# Minibinder mutations against a putative DNA methylase

The target is a putative DNA methylase from the Terrabacteria group, or possibly one domain of it.

Target sequence: MTPAEAFLWQKLRGSRLGWFHFRRQQIIDGFIADFYCQAAGLVVELDGAVHDERKGYDAERDAIIAAHGLRILRFPNSRIESEVGTVLAEILAAAREATADP

Starting binder sequence: SKKKRRIAIKKVTEFYNIFAKYAAKNPNEELIKGFSKELKKELKKILKKAGLSKKERKQALYDFAFLAKAYLVQNQ

Predicted starting complex, target first:
């Protein structure tokens, strides 16, 4: 787990963000999601420069996740390191929109 | 309701951004925490005027406080 992943996890764990329960390293149809909230149908992925070389691999993964009806939010590690509050606000907004009574 | 939930999301985000801008300019932790409390009072008033229930307002205030605390931990 990268430092950025560990830092974001400390904010998500224990249902701290809006009472949404996130899991780490969730296996979804053979792929590992960095963070997953089942109640919101939401996957959160952190992208570093080291991982950019896997772009084709990520596209197939995204298609599979979308086929399950899940939404993906992606954040560069640098945003976690410099503006975690804004990242959390975006995650929270997405989760609450996804669970709004239709 | 969906409309009230969107209002709450929008206002929490707006108030967090106001807090973060103030905190970035003012490194005094006591002043920053005091401003956060003033923002919570104003947020509560706005949400009440918009018709959000007590439960909906408590959730929005918790969300704002959590975001503000996350900012302080990272930048203090």
């Amino acid at each position: 787990m990268t430092p950025a992943e560990a830092f974001l996890w400390q904010k998500l764990r224990g249902s701290r963000l809006g009472w949404f329960h996130f899991r780490r390293q969730q296996i979804i149809d053979g792929f590992i999601a960095d963070f997953y909230c089942q109640a919101a149908g939401l996957v959160v992925e952190l992208d570093g420069a080291v991982h950019d070389e896997r772009k084709g691999y990520d596209a197939e993964r995204d298609a599979i996740i979308a086929a399950h009806g899940l939404r993906i939010l992606r954040f560069p590690n640098s945003r976690i390191e410099s503006e975690v509050g804004t990242v959390l606000a975006e995650i929270l907004a997405a989760a609450r929109e996804a669970t709004a009574d239709p | 309701s969906k409309k009230k939930r969107r209002i709450a999301i929008k206002k929490v985000t707006e108030f967090y951004n106001i807090f973060a801008k103030y905190a970035a300019k003012n490194p005094n932790e006591e002043l920053i925490k005091g401003f956060s409390k003033e923002l919570k009072k104003e947020l509560k008033k706005i949400l009440k005027k918009a018709g959000l229930s007590k439960k909906e307002r408590k959730q929005a205030l918790y969300d704002f406080a959590f975001l503000a605390k996350a900012y302080l931990v990272q930048n203090q």

All structures and binding effects described here are inferred by computation, not observed in experiments.

## F66V

What happens when valine replaces F66 in the binder's third helix?

The design is a far poorer predicted binder than the starting sequence, which remains the baseline. F66 lies against target K11, R16 and L17, whereas the mutant cannot be placed reliably on the target. Valine is probably too short to cover that patch.

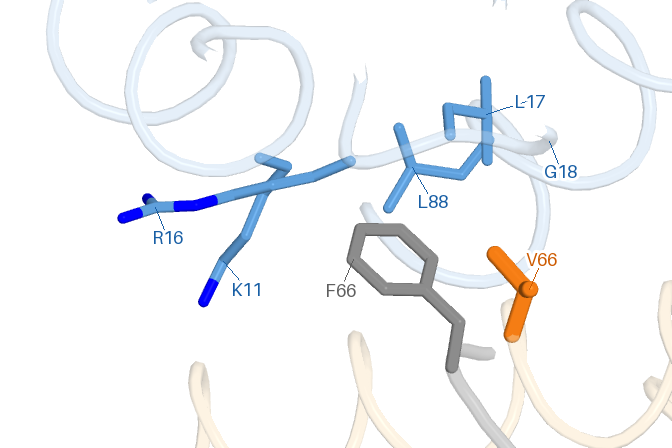
F66V near target K11, R16 and L17, with the old side chain in gray, the new one in orange and target residues in blue. Dashes in these pictures mark polar contacts in a single prediction; only those that persist from model to model count as bonds in the text.

## F66E

How does glutamate fare at the same binder position?

It underperforms the baseline in silico, and no dependable complex emerges. An acid might seem suited to target K11 and R16, but its charge apparently cannot replace the ring's packing against these residues and L17.

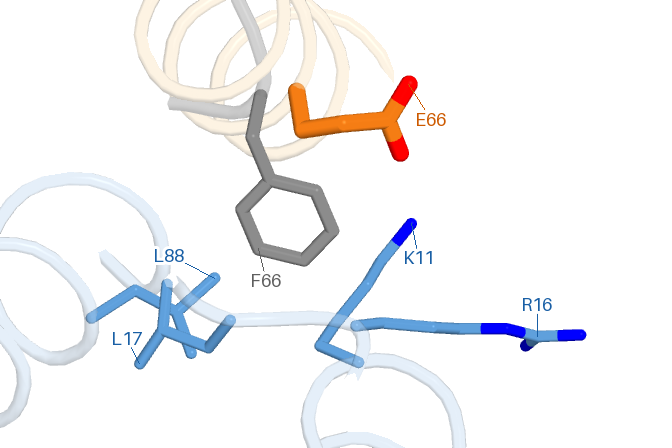
F66E beside target K11, R16, L17 and L88.

## K2M/R5D

What does K2M/R5D, near the start of the binder's first helix, do?

The pair makes a poorer predicted binder. In the baseline, binder K2 only grazes target D101, while R5 rests on target R96. The mutant's placement is uncertain. An aspartate near target D101 could be repelled, but neither mutation is tested alone.

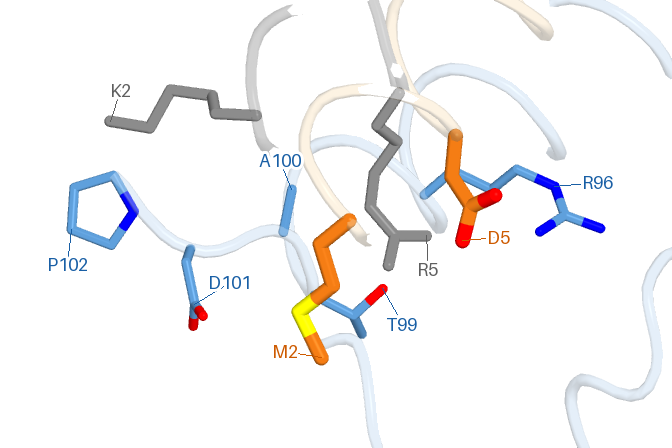
K2M/R5D with target R96 and the stretch from T99 to P102.

## Y62A/D63S

What follows from Y62A/D63S, which shortens neighboring side chains in the third helix?

This design underperforms by a wide margin in silico. Binder Y62 hydrogen-bonds to the backbone of target R16, and D63 meets target L92 while forming a salt bridge with R96. Alanine and serine give no convincing bound structure, plausibly because they lack the reach and charge for these interactions.

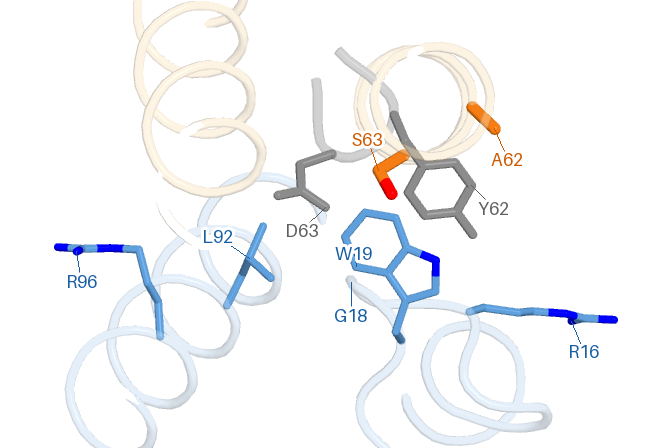
Y62A/D63S among target R16, W19, L92 and R96.

## V73E

How does the prediction respond to glutamate in place of V73, late in the third helix?

V73E is a far better predicted binder and becomes the baseline. Valine hardly reaches target K11, but the longer, negatively charged glutamate forms a salt bridge with it, the likely source of the gain. Elsewhere, binder Q59 gains contact with target W19, and binder R5 stops resting on target R96.

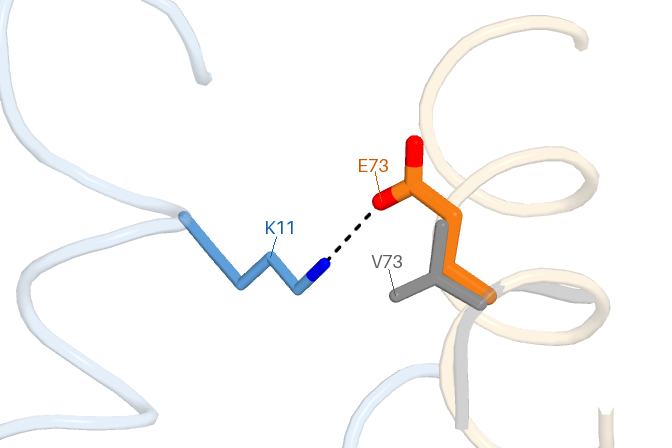
V73E next to target K11.

## Q59Y/Q74R

With E73 in place, what comes of exchanging two third-helix glutamines through Q59Y/Q74R?

The result is a much poorer predicted binder, with no well-defined position on the target. In the baseline, binder Q59 touches target W19 and hydrogen-bonds to R96. Binder Q74 nestles against target F7, S82 and V84 and hydrogen-bonds to the backbone of I80, E81 and V84. Arginine may fit that site badly, though tyrosine at 59 could also contribute.

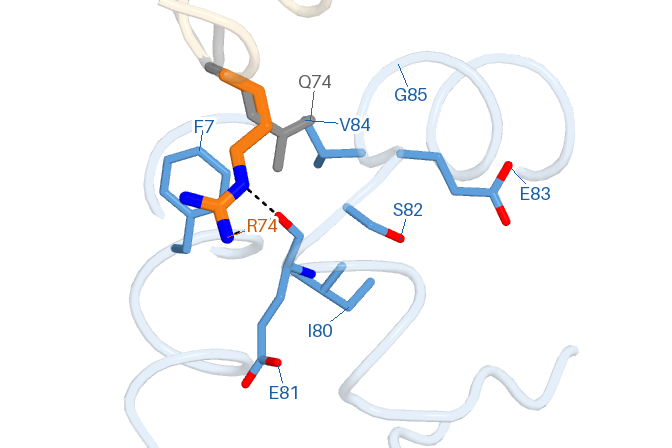
Q74R, from this pair, beside target F7 and I80 through G85.

## Y62R/F66Y

What is the effect of Y62R/F66Y, at positions one turn apart on the third helix?

The pair outperforms the baseline in silico and is carried forward with E73. Binder position 62 trades its hydrogen bond to the backbone of target R16 for contact with W19. Y66 preserves the ring's packing against target K11, R16 and L17 and adds a hydrogen bond to the K11 backbone. Binder R5 also gains a hydrogen bond to the backbone of target T99. Adding a hydroxyl while keeping the ring is an attractive explanation, but the gain belongs to both mutations together.

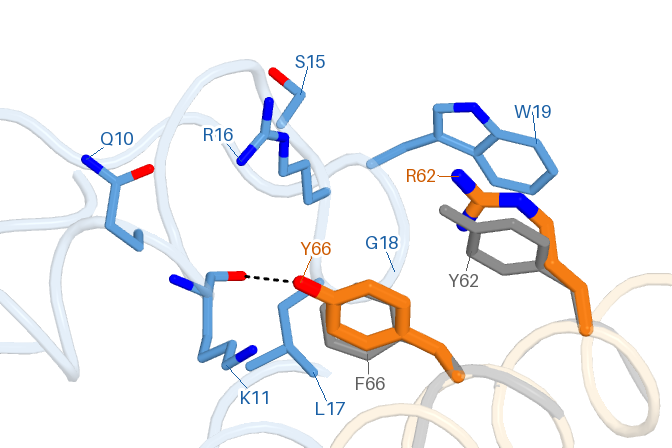
Y62R/F66Y with target K11, R16, L17 and W19.

## Q74I

How does isoleucine at binder position 74 compare with the new baseline's glutamine?

It yields a far poorer predicted binder whose docking is unresolved. Isoleucine could in principle lie against target F7 and V84, as Q74 does, but it has no amide to hydrogen-bond with the backbone of I80, E81 and V84. Those bonds appear to matter greatly.

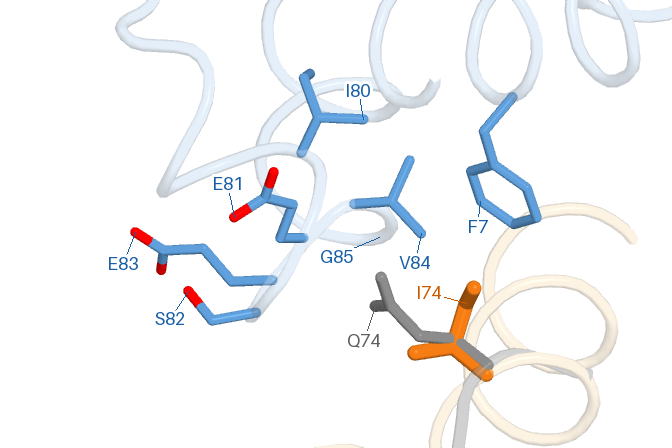
Q74I near target F7, I80, E81 and V84.

## Y66E

What if binder Y66 becomes glutamate?

In silico, the design underperforms heavily and has no trustworthy bound arrangement. The mutation removes both the ring that covers target K11, R16 and L17 and the hydroxyl that bonds to the K11 backbone. As with F66E, negative charge seems a poor substitute for aromatic packing.

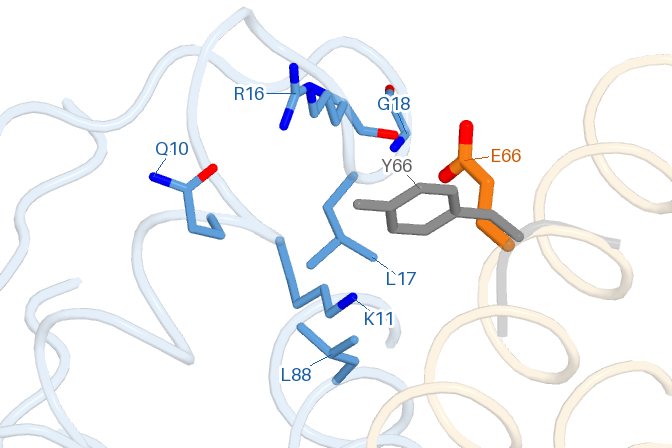
Y66E, overlaid on the baseline's pose, with target K11, R16 and L17.

## R62Y/E73V

Where does R62Y/E73V leave the binder, restoring two starting residues while keeping Y66?

It is a much poorer predicted binder than the baseline. Y62 bonds to the backbone of target R16 again instead of touching W19, and V73 merely brushes target K11, so the salt bridge disappears. Binder I9 loses contact with target E97, and Q59 its hydrogen bond to target R96, although binder Q74 picks up target S82 and the E83 backbone. Given the effect of V73E alone, the missing salt bridge is probably the main cost.

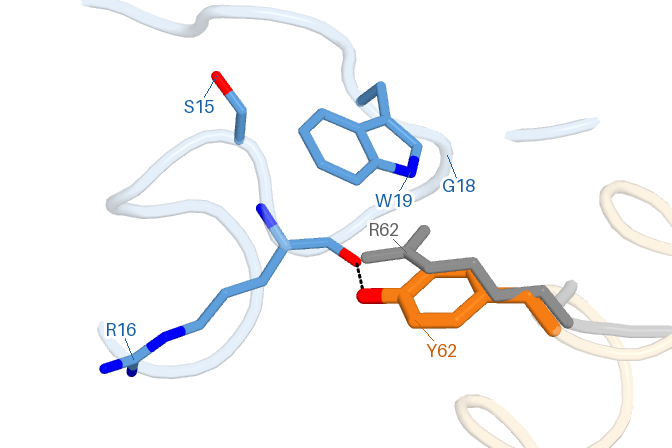
R62Y, from this pair, near target S15, R16, G18 and W19.

## Q74D

How does aspartate, another polar residue, serve in place of binder Q74?

Q74D underperforms severely in silico. Aspartate still touches target F7 and V84, but the hydrogen bonds to the backbone of I80, E81 and V84 are gone. It is shorter than glutamine and, when charged, cannot donate hydrogen bonds to backbone carbonyls. This suggests that the site needs an amide's bonding pattern at the proper distance, beyond polarity alone.

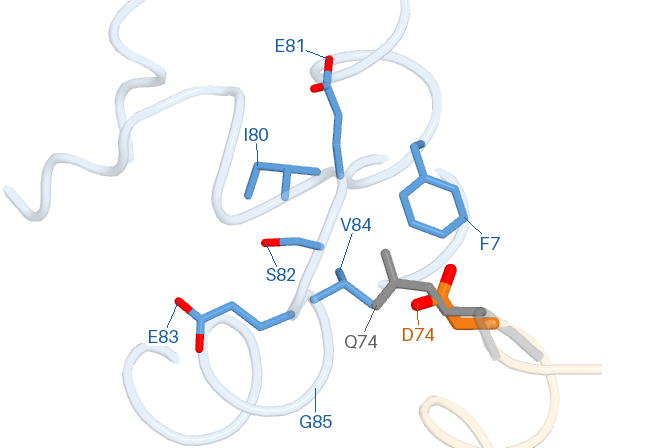
Q74D alongside target F7, I80, E81 and V84.

## Y66W

What does a larger aromatic, tryptophan, do at binder position 66?

It makes a far poorer predicted binder, and the model finds no reliable fit. Tryptophan lacks the hydroxyl that bonds to the backbone of target K11, and its fused rings may be too bulky beside R16 and L17. Since phenylalanine also lacks that hydroxyl yet sits here in earlier baselines, shape is likely part of the problem.

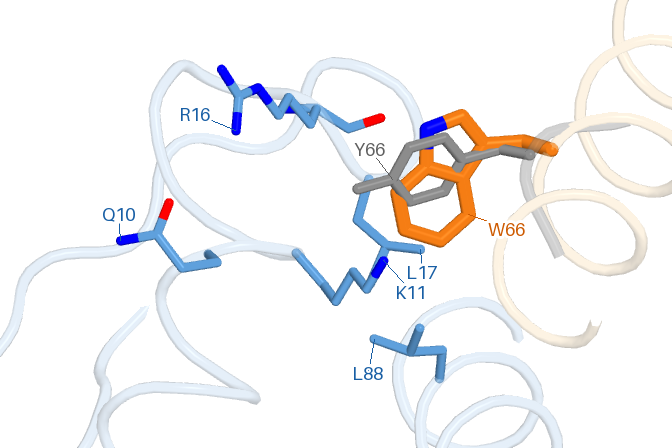
Y66W among target K11, R16, L17 and L88.

## R62D

What happens when R62D reverses the charge at binder position 62?

The design performs about the same in silico, and the baseline keeps R62. Arginine leans on target W19, whereas aspartate has no lasting contact with the target. Binder R6 gains a salt bridge with target E97, while binder Q59 loses its hydrogen bond to target R96. These shifts may offset one another, and the W19 contact looks dispensable.

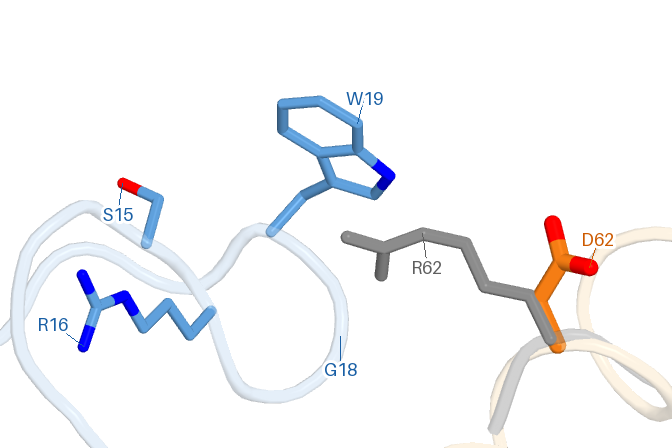
R62D near target S15, R16, G18 and W19.

## D63L/E73P

How does the binder fare with D63L/E73P, which replaces two acids in the third helix?

It underperforms the baseline greatly in silico, leaving the bound structure uncertain. The mutations remove the charges that pair D63 with target R96 and E73 with target K11. Leucine might suit nearby target L92 but cannot form a salt bridge, and proline may also distort the helix. Their separate costs are unknown.

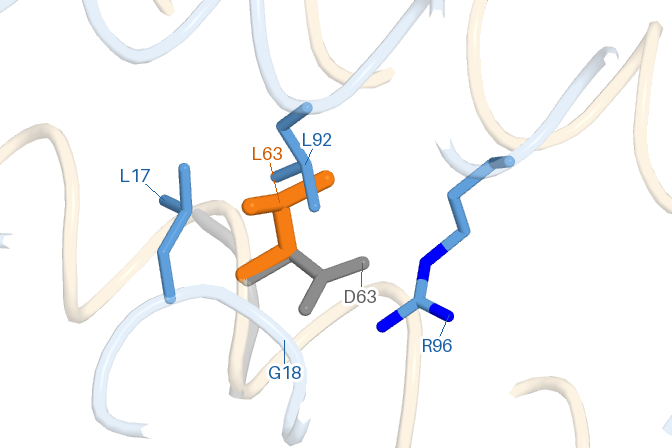
D63L, overlaid on the baseline's pose, with target L17, G18, L92 and R96.

## L67Y/Q74V

What results from combining tyrosine at binder position 67 with valine at 74?

A far poorer predicted binder results, without a credible docking position. L67, in the third helix, sits against the nonpolar target residues L88 and A89, where tyrosine may be too large. Valine cannot reproduce the hydrogen bonds from Q74 to the target backbone, which could by itself explain the drop.

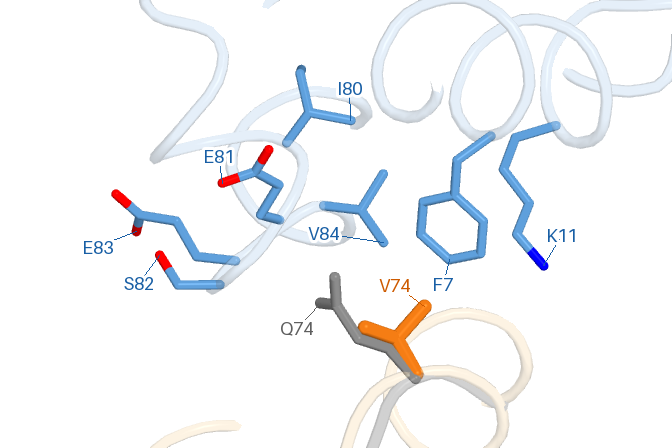
Q74V from L67Y/Q74V, overlaid on the baseline's pose, near target F7, I80, E81 and V84.

## L67W/Q74V

And what if tryptophan at position 67 accompanies Q74V?

This design also falls far below the baseline in silico and cannot be positioned with confidence. Tryptophan might crowd target L88 and A89, where leucine fits. However, both designs that change binder L67 also remove the Q74 amide, so neither shows whether an aromatic at 67 is tolerated alone.

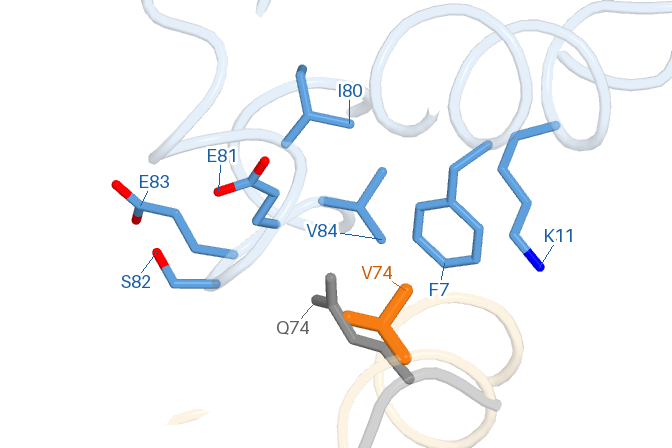
Q74V from L67W/Q74V, overlaid on the baseline's pose, beside target F7, I80, E81 and V84.

## R62E/Y66I

How does R62E/Y66I, pairing an acid with a branched nonpolar side chain, compare with the baseline?

It is a much poorer predicted binder, and its binding mode is unclear. The mutations take away the arginine that touches target W19 and the tyrosine that engages target K11, R16 and L17. Because R62D changes little and F66V does badly, isoleucine at 66 is the likelier cause, though it is not tested separately.

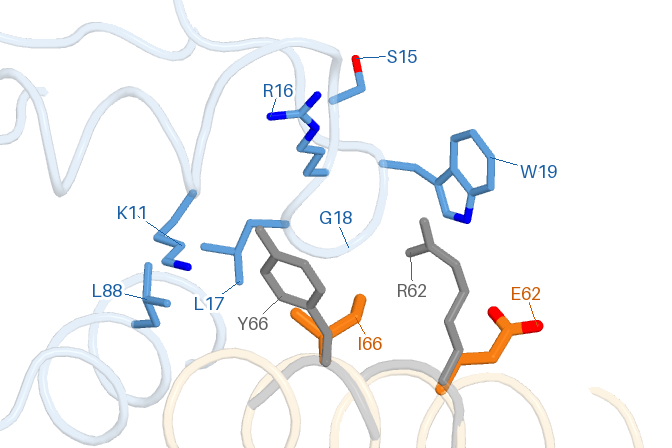
R62E/Y66I with target K11, R16, L17 and W19.

## Y62R/F66Y/V73E and what the target favors

The best design overall carries Y62R/F66Y/V73E. It is a far better predicted binder than the start, and its interface is modeled with confidence.

Final binder sequence: SKKKRRIAIKKVTEFYNIFAKYAAKNPNEELIKGFSKELKKELKKILKKAGLSKKERKQALRDFAYLAKAYLEQNQ

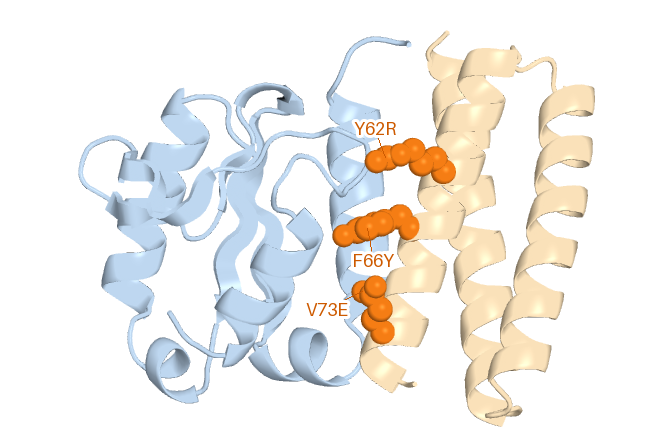
The whole final complex, with the target in pale blue, the binder in pale orange and the side chains of Y62R/F66Y/V73E as orange spheres.

The predictions favor an interface carried mainly by the binder's third helix. Position 74 calls for glutamine, whose amide bonds to the backbone of target I80, E81 and V84. Position 73 favors glutamate to pair with target K11. Position 66 suits a single aromatic ring against target K11, R16 and L17, with tyrosine adding a backbone hydrogen bond. Position 62 is more permissive, accepting arginine or aspartate.

The best design also keeps D63 paired with target R96, Q59 hydrogen-bonded to the same arginine, and L67 against target L88 and A89. These are changed only in combinations, so their individual importance is less certain. From the first helix, R5 reaches target R96, T99 and D101, while the untested I9 and Y16 lie along the target helix that spans G85 to E97.

The predictions argue against small, acidic or oversized side chains at binder position 66, against exchanging the amide at 74 for a nonpolar or charged group, and against combinations that remove the acids facing target K11 and R96.